Mutating a nanobody against ribosomal protein bS6

The starting design is a nanobody (VHH) of 118 residues, set against bS6, a protein of the small subunit of the bacterial ribosome. All structures here are computed, and the effect of each mutation on binding is judged by a model's score, with nothing measured.

Target: MLTEYEMVTLFHPRLDEEGVEQVSQWLQDRIASLGGEDITVIPWGRRKLAYPIQKQLEATYIQIDFKLDGSRVAELTRAMRIHEDIMRQLVVRKQDL

Starting nanobody: EVQLQASGGGLVQPGGSLRLSCAASGIRSIGFDMSWYRQAPGKQREVVATIAVAGGPNYQDSVEGRFTISRDMAKNTVYLQMNSLKPEDTAVYFCNAKDMRSDGEEYWGQGTQVTVSS

Structure prediction before any mutation:
């Protein structure tokens, strides 16, 4: 059974447009490999941070909506936490919004 | 339309606790940074705690370890648990929502008074 999720990610500002696209595609491929479906990418653009993260004052924000088995979400977020260009991520179930 | 209602202020003795609530309406995604600010008489409004989009909580040094910000997404409510209160925490407390999807448009709640006095 797939659950609907809304995820926001913060990419390191060193990534240019091509870099953002490459990491975004990597995320989409990872979600799909875990059995995810209905993947939609919604870029928010570069934004100033409320407080420094990894000594950065801004980040590129990307929202990704998807359906995924809840048992696989930890596997996704673990892969994201070790990715050097992903500074932060937050995943919530759409029904909890 | 985003609307914020802050509540939970009051008068307490030093060492006491209060829990502030900020009920939000019109927030239907995880795209908002939520913050508590305070303003003491004769001083500028200052950020006390923030729970950012995709980030953990962040605190002003003077309150870290004593205050805890939290967010209940299902209730659209942000809380500030204030423990070990000191007279210097006396201020009007305001909640703030910043829409990170729309270039940082901000919304403010009405303030709630916190007074810490013997």
């Amino acid at each position: 059974m797939l659950t609907e999720y809304e995820m926001v990610t913060l990419f390191h500002p060193r990534l240019d447009e091509e870099g953002v696209e490459q990491v975004s595609q990597w995320l989409q491929d990872r979600i799909a490999s875990l059995g995810g479906e209905d993947i939609t990418v919604i870029p928010w653009g570069r934004r100033k941070l409320a407080y420094p993260i990894q000594k950065q004052l801004e980040a590129t924000y990307i929202q990704i909506d998807f359906k995924l088995d809840g048992s696989r979400v930890a596997e996704l977020t673990r892969a994201m936490r070790i990715h050097e260009d992903i500074m932060r991520q937050l995943v919530v179930r759409k029904q909890d919004l | 339309e985003v609307q914020l209602q802050a509540s939970g202020g009051g008068l307490v003795q030093p060492g006491g606790s209060l829990r502030l609530s900020c009920a939000a309406s019109g927030i239907r995604s995880i795209g908002f940074d939520m913050s508590w600010y305070r303003q003491a008489p004769g001083k500028q409004r200052e950020v006390v705690a923030t729970i950012a989009v995709a980030g953990g909580p962040n605190y002003q040094d003077s309150v870290e370890g004593r205050f805890t910000i939290s967010r209940d997404m299902a209730k659209n409510t942000v809380y500030l648990q204030m423990n070990s209160l000191k007279p210097e925490d006396t201020a009007v407390y305001f909640c703030n929502a910043k829409d990170m999807r729309s270039d940082g448009e901000e919304y403010w709640g009405q303030g709630t008074q916190v007074t810490v006095s013997s």

Residues are numbered sequentially along each chain, without an antibody numbering scheme. All three binding loops of the nanobody meet the target. In CDR1, Ile30 rests on the target's Glu6, Val8, Leu90, Val92 and Leu97. In CDR2, Val53 lies against target Val8, Trp44 and Tyr61, and Ala54 against Gln89 and Leu90. The nanobody's Ala52 and Asn58 touch Tyr51 in a target loop, and Gly56 makes a backbone hydrogen bond to it. In CDR3, Met100 and Arg101 lean on target Trp44, while Met100 also contacts Arg47 and forms a backbone hydrogen bond with it.

Each design mutates the nanobody and is compared with its parent, the best design up to that point.

1. Serine 29 to asparagine, together with arginine 101 to leucine, is predicted to be severely damaging. In the parent, Ser29 of CDR1 only grazes target Glu6 and Leu97, whereas Arg101 lies against Trp44. The mutant cannot be placed reliably on the target. Arginine can offer an aromatic ring both a long aliphatic stem and a positive charge, which leucine cannot match, but either mutation could be responsible. Neither is kept.

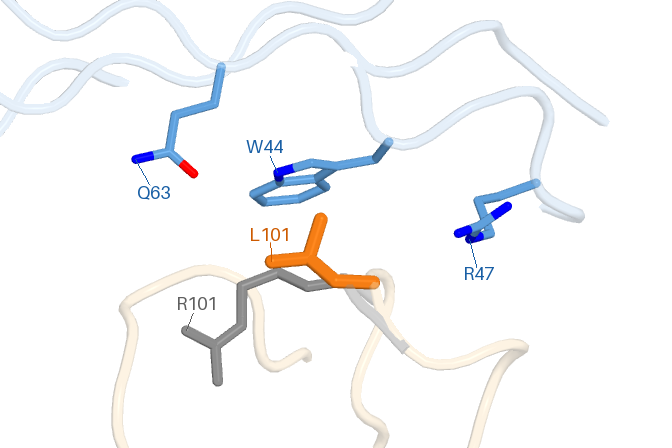
Arginine 101 to leucine, laid onto the parent's pose near target Trp44, Arg47 and Gln63, with the old side chain gray, the new one orange and target residues blue. Only one of the repeated predictions is pictured each time, with dashes for its possible hydrogen bonds; the text follows the consensus of the predictions, so the two can differ.

2. Alanine 54 to methionine is computed to be unfavorable. The longer CDR2 side chain keeps alanine's contacts with target Gln89 and Leu90 and reaches Val8, Leu10 and Arg88, and the residue gains a backbone hydrogen bond to Arg88. However, the nanobody's Ala52 and Gly56 both lose their hold on Tyr51. Making room for methionine probably shifts the loop, so that a local gain is paid for elsewhere. Alanine stays.

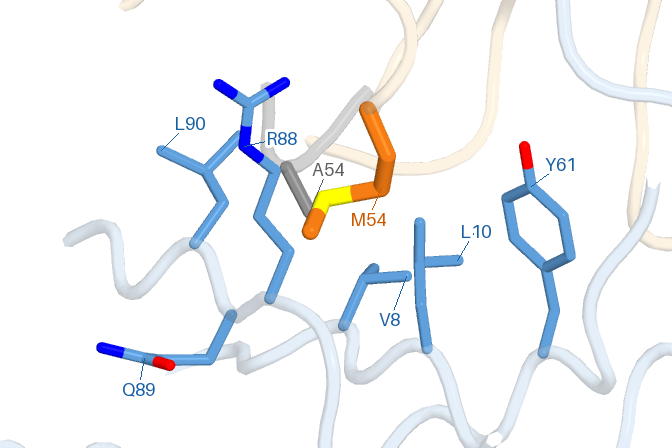
Alanine 54 to methionine, with target Val8, Leu10, Arg88, Gln89 and Leu90.

3. Glycine 31 to alanine, valine 53 to threonine and asparagine 58 to lysine are together predicted to be tolerated, with essentially no change. Ala31 settles against target Trp44, which glycine hardly reached. The more polar Thr53 retains Val8 but gives up Trp44 and Tyr61, and Lys58 touches Tyr51 as asparagine did. The nanobody's Ile30 also loses target Leu90. Gains and losses may cancel, and the parent is retained.

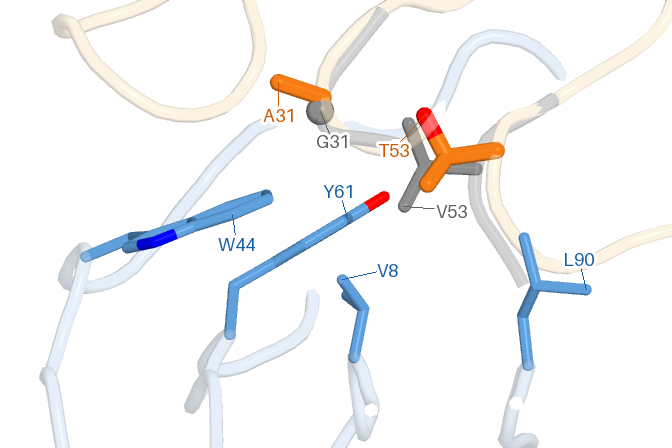
Valine 53 to threonine and glycine 31 to alanine, with target Val8, Trp44, Tyr61 and Leu90.

4. Asparagine 58 to aspartate with arginine 101 to valine gives a large predicted loss. The parent uses these residues against target Tyr51 and Trp44 respectively, and the mutant has no dependable binding mode. Aspartate puts a negative charge beside one aromatic ring, while valine may be too short to reach the other. This is the second failure involving Arg101, though again with a companion mutation. Both changes are discarded.

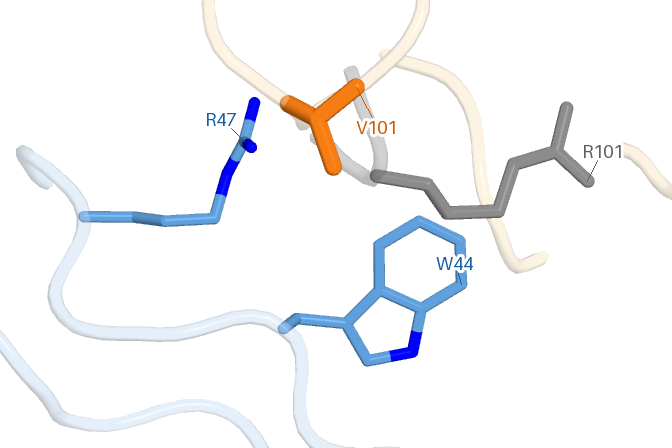
Arginine 101 to valine, with target Trp44 and Arg47.

5. With isoleucine 30 to aspartate, glycine 31 to asparagine and arginine 101 to glutamine, the modelled interface deteriorates sharply. No convincing arrangement of the complex emerges. Aspartate looks a poor substitute for Ile30, since it would bring a carboxylate to the greasy patch of target Val8, Leu90, Val92 and Leu97, close to the like charge of Glu6. The other mutations both alter residues beside target Trp44, however, so the blame cannot be assigned. The parent stands.

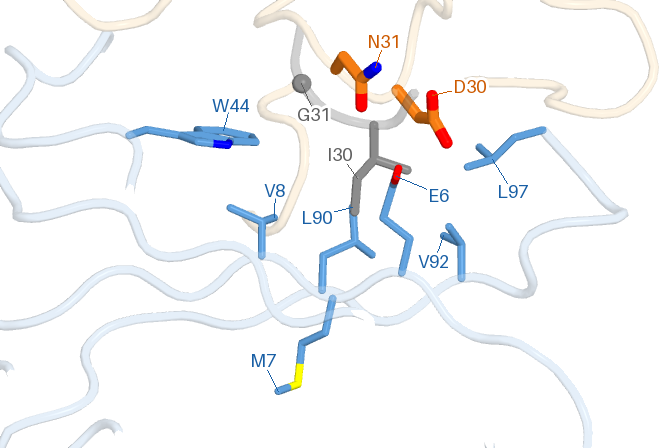
Isoleucine 30 to aspartate and glycine 31 to asparagine, laid onto the parent's pose among target Glu6, Val8, Trp44, Leu90, Val92 and Leu97.

6. Arginine 28 to tyrosine is computed to be favorable. The arginine in CDR1 merely brushes target Leu97. Tyrosine lies against Glu6 and hydrogen-bonds to both Glu6 and Gln63, on neighboring target strands. A rigid ring tipped with a hydroxyl seems well suited to this polar edge of the hydrophobic patch, offering surface contact and directed bonds at once. This design becomes the parent.

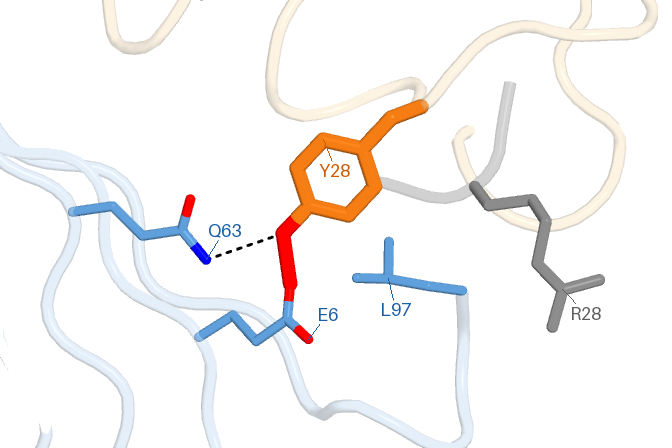
Arginine 28 to tyrosine, with target Glu6, Gln63 and Leu97.

7. Alanine 54 to lysine is predicted to be highly damaging. Alanine fits against target Gln89 and Leu90, but with lysine the model finds no trustworthy placement. As with methionine, the likely difficulty is too long a side chain, here made worse by a positive charge near target Arg88 and the nonpolar residues around it. The mutation is dropped.

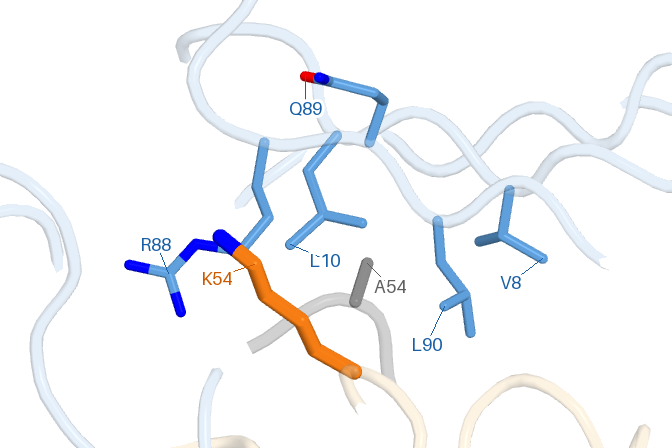
Alanine 54 to lysine, with target Val8, Leu10, Arg88, Gln89 and Leu90.

8. Glycine 31 to valine combined with serine 102 to arginine yields a predicted gain. Val31 supplies a nonpolar contact with target Trp44 that glycine lacked. Arg102 in CDR3, like the serine before it, scarcely meets target Arg47, but its neighbor Asp103 now lies against Arg47 and forms a salt bridge with it. These additions apparently outweigh the loss of the bond from Tyr28 to target Gln63 and of the contact from Ile30 to Leu90. The mutations cannot be credited separately, and both pass into the new parent.

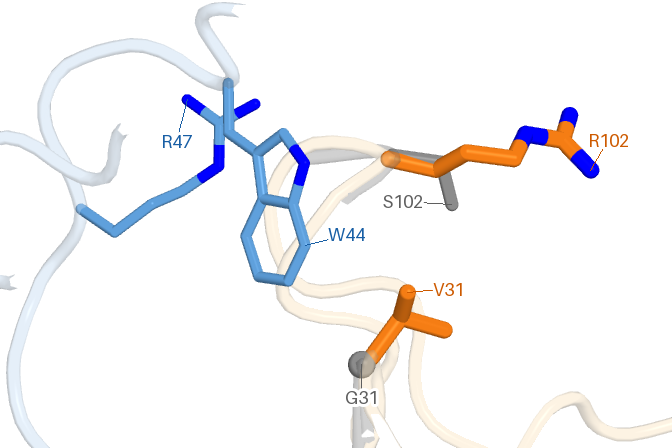
Glycine 31 to valine and serine 102 to arginine, with target Trp44 and Arg47.

9. The design with tyrosine 28 to leucine and alanine 54 to serine is far inferior by the score. Its position on the target is left uncertain. Leucine cannot make the hydrogen bond from Tyr28 to target Glu6 and may not reproduce the ring's contacts with Glu6 and Leu97. Serine adds a hydroxyl where Ala54 meets Gln89. Either could matter, so this design does not show whether serine alone is acceptable. Neither mutation is carried forward.

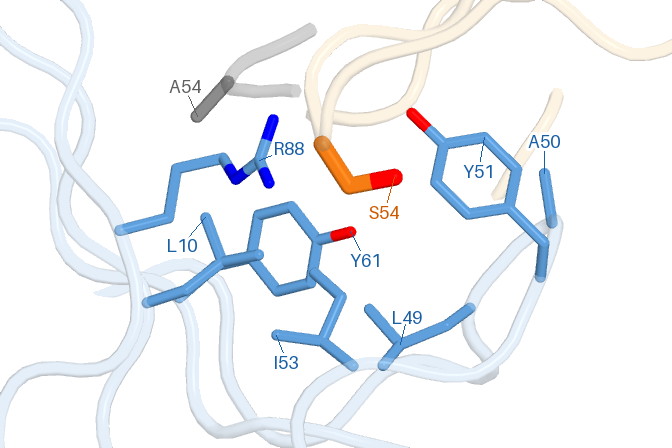
Alanine 54 to serine, with target Leu10, Tyr51, Ile53, Tyr61 and Arg88.

10. Glycine 55 to isoleucine is predicted to be advantageous. Glycine makes only glancing contact with target Tyr51 and Arg88, whereas isoleucine nestles among Leu10, Tyr51 and Ile53. The nanobody's Pro57 gains a backbone hydrogen bond to Tyr51, although Ala52 loses touch with that residue. The branched side chain appears to cover a hydrophobic surface that was going unused, just one position from where added length was unfavorable. Ile55 joins the parent.

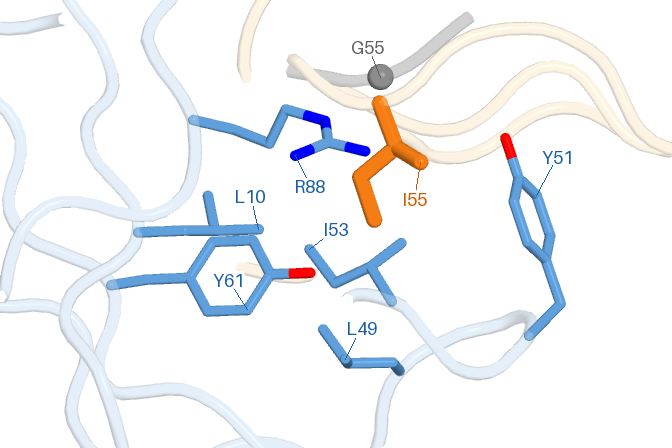
Glycine 55 to isoleucine, with target Leu10, Leu49, Tyr51, Ile53 and Arg88.

11. On changing isoleucine 30 to leucine, valine 31 to alanine and arginine 102 to aspartate, the modelled interface improves. Leu30 keeps target Glu6, Val8, Val92 and Leu97, adds Met7 and recovers Leu90. Ala31 still reaches Trp44, and the nanobody's Tyr28 regains its hydrogen bond to Gln63 and rests against it. Asp102 remains marginal to target Arg47, despite the complementary charge, and Asp103 loses its close fit to that residue. A better seating of CDR1 is a plausible explanation, though no single mutation is isolated. All three are adopted.

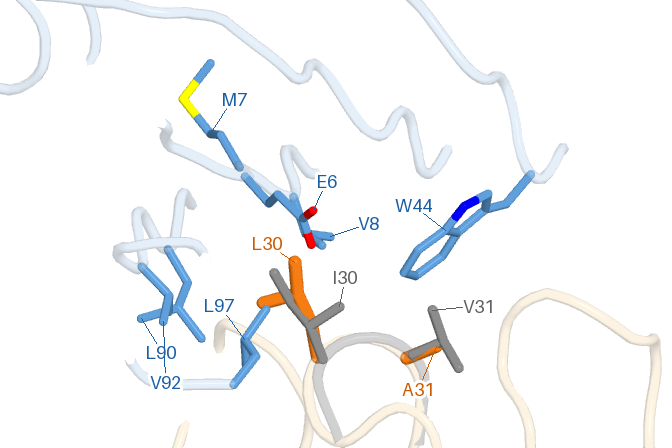
Isoleucine 30 to leucine and valine 31 to alanine, with target Glu6, Met7, Val8, Trp44, Leu90, Val92 and Leu97.

12. Tyrosine 28 to serine brings a large predicted loss. Tyrosine hydrogen-bonds to target Glu6 and Gln63 and lies against both, as well as Leu97. Serine makes no consistent contact with the target. A hydroxyl alone is evidently insufficient, and the ring probably serves both to carry it to its partners and to cover the surface along the way. Tyr28 is kept.

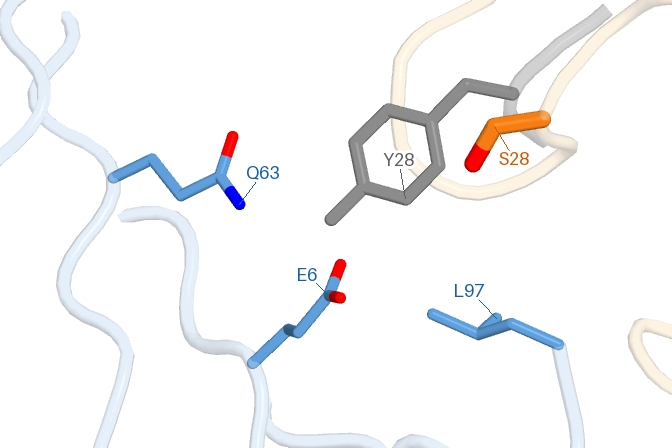
Tyrosine 28 to serine, with target Glu6, Gln63 and Leu97.

13. Aspartate 103 to glutamine is computed to be neutral. In this parent Asp103 has only slight contact with target Arg47, and the same is true of glutamine. Removing the charge has little effect, which suggests that the salt bridge seen in design 8 is not essential here. The parent is unchanged.

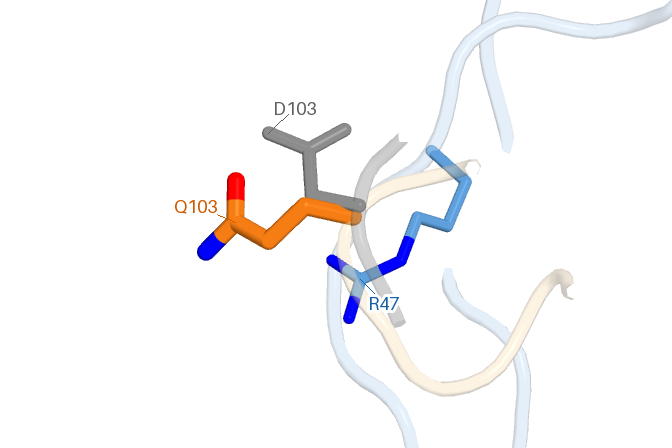
Aspartate 103 to glutamine, with target Arg47.

14. Leucine 30 to phenylalanine is inferior by the score. Phenylalanine touches the same target residues as leucine, and the nanobody's Val53 picks up Tyr61. Tyr28, however, loses both its hydrogen bond and its close contact with target Gln63. The larger ring seems to be accommodated at the expense of its CDR1 neighbor, so leucine is retained.

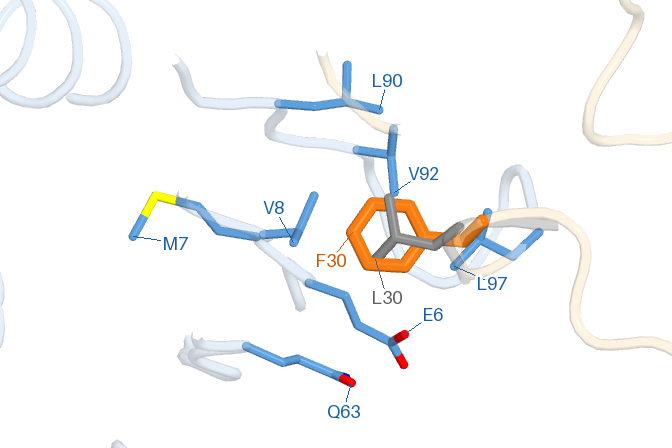
Leucine 30 to phenylalanine, with target Glu6, Met7, Val8, Gln63, Leu90, Val92 and Leu97.

15. Isoleucine 55 to lysine is computed to be strongly unfavorable. The contacts with target Leu10, Tyr51 and Ile53 give way to a complex that the model cannot settle. Lysine would bring a charge into this hydrophobic site and near target Arg88. Since even glycine allowed a defined complex in earlier designs, that charge is probably a liability beyond the loss of isoleucine's fit. The mutation is rejected.

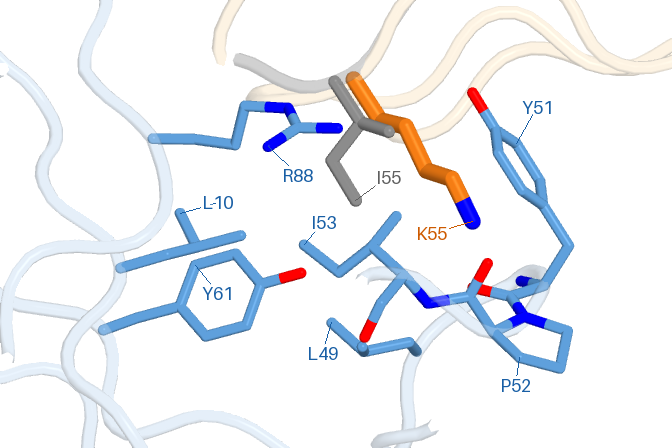
Isoleucine 55 to lysine, laid onto the parent's pose near target Leu10, Tyr51, Ile53 and Arg88.

16. With alanine 54 to tryptophan, the modelled interface deteriorates greatly. Alanine sits against target Gln89, while the tryptophan mutant finds no credible seat. Methionine, lysine and tryptophan differ in chemistry, yet each is unfavorable as a single mutation, which points to limited room at this position. Ala54 remains.

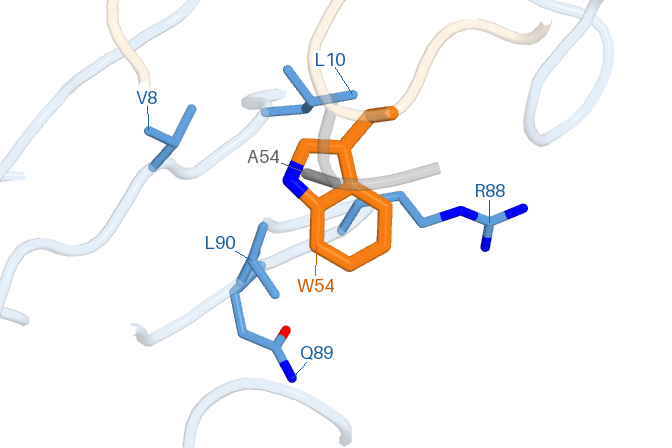
Alanine 54 to tryptophan, with target Val8, Leu10, Arg88, Gln89 and Leu90.

17. Glycine 56 to isoleucine is predicted to be very damaging. Gly56 engages target Tyr51 through a backbone hydrogen bond, and its replacement leaves the binding mode unresolved. Glycine permits backbone angles that a branched residue resists, so isoleucine may distort the CDR2 turn or simply crowd the target loop. Glycine is preserved.

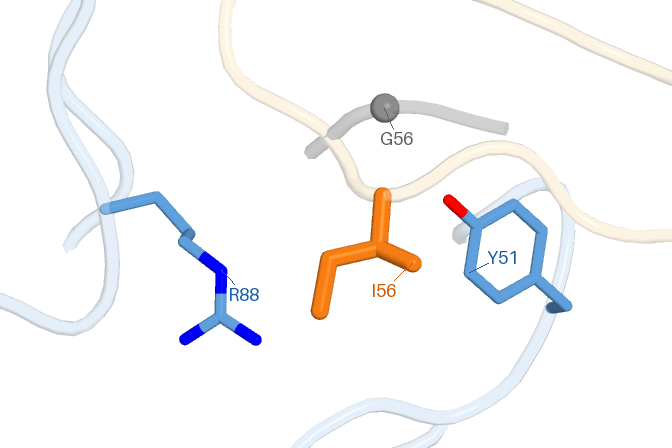
Glycine 56 to isoleucine, laid onto the parent's pose near target Tyr51 and Arg88.

The best design overall is design 11. It differs from the start by Tyr28, Leu30, Ala31, Ile55 and Asp102, and its interface is confidently modelled and far superior by the score.

Final nanobody: EVQLQASGGGLVQPGGSLRLSCAASGIYSLAFDMSWYRQAPGKQREVVATIAVAIGPNYQDSVEGRFTISRDMAKNTVYLQMNSLKPEDTAVYFCNAKDMRDDGEEYWGQGTQVTVSS

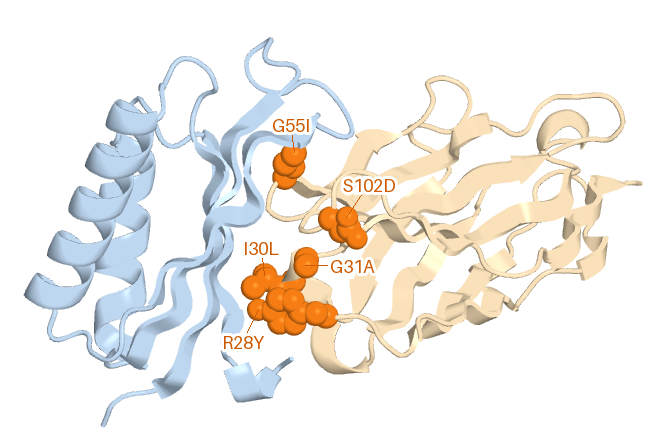
The whole final complex, with the target pale blue, the nanobody pale orange and the side chains that differ from the start shown as orange spheres.

Against bS6, the predictions favor nonpolar side chains of well-matched size, bordered by hydrogen bonds. In CDR1 they favor tyrosine at 28, reaching target Glu6 and Gln63, and a medium aliphatic residue at 30, such as leucine, on the patch formed by Val8, Leu90, Val92 and Leu97. The nanobody's framework Met73 also meets Leu97. A small nonpolar residue at 31 suits target Trp44.

In CDR2 they favor alanine at 54, a branched hydrophobic residue at 55 against target Leu10, Tyr51 and Ile53, and glycine at 56 for the backbone bond to Tyr51. In CDR3, Met100 and Arg101 rest on target Trp44 and make backbone hydrogen bonds to Arg47. Keeping Arg101 is prudent, since every design replacing it fares badly, although it is never mutated alone. Positions 102 and 103 appear more permissive.

The predictions argue against a short side chain at 28, phenylalanine at 30, bulk at 54 or 56, and charges in the hydrophobic sites. They also discourage adding a contact at one position when it costs a neighbor its hydrogen bond and brings too little in return.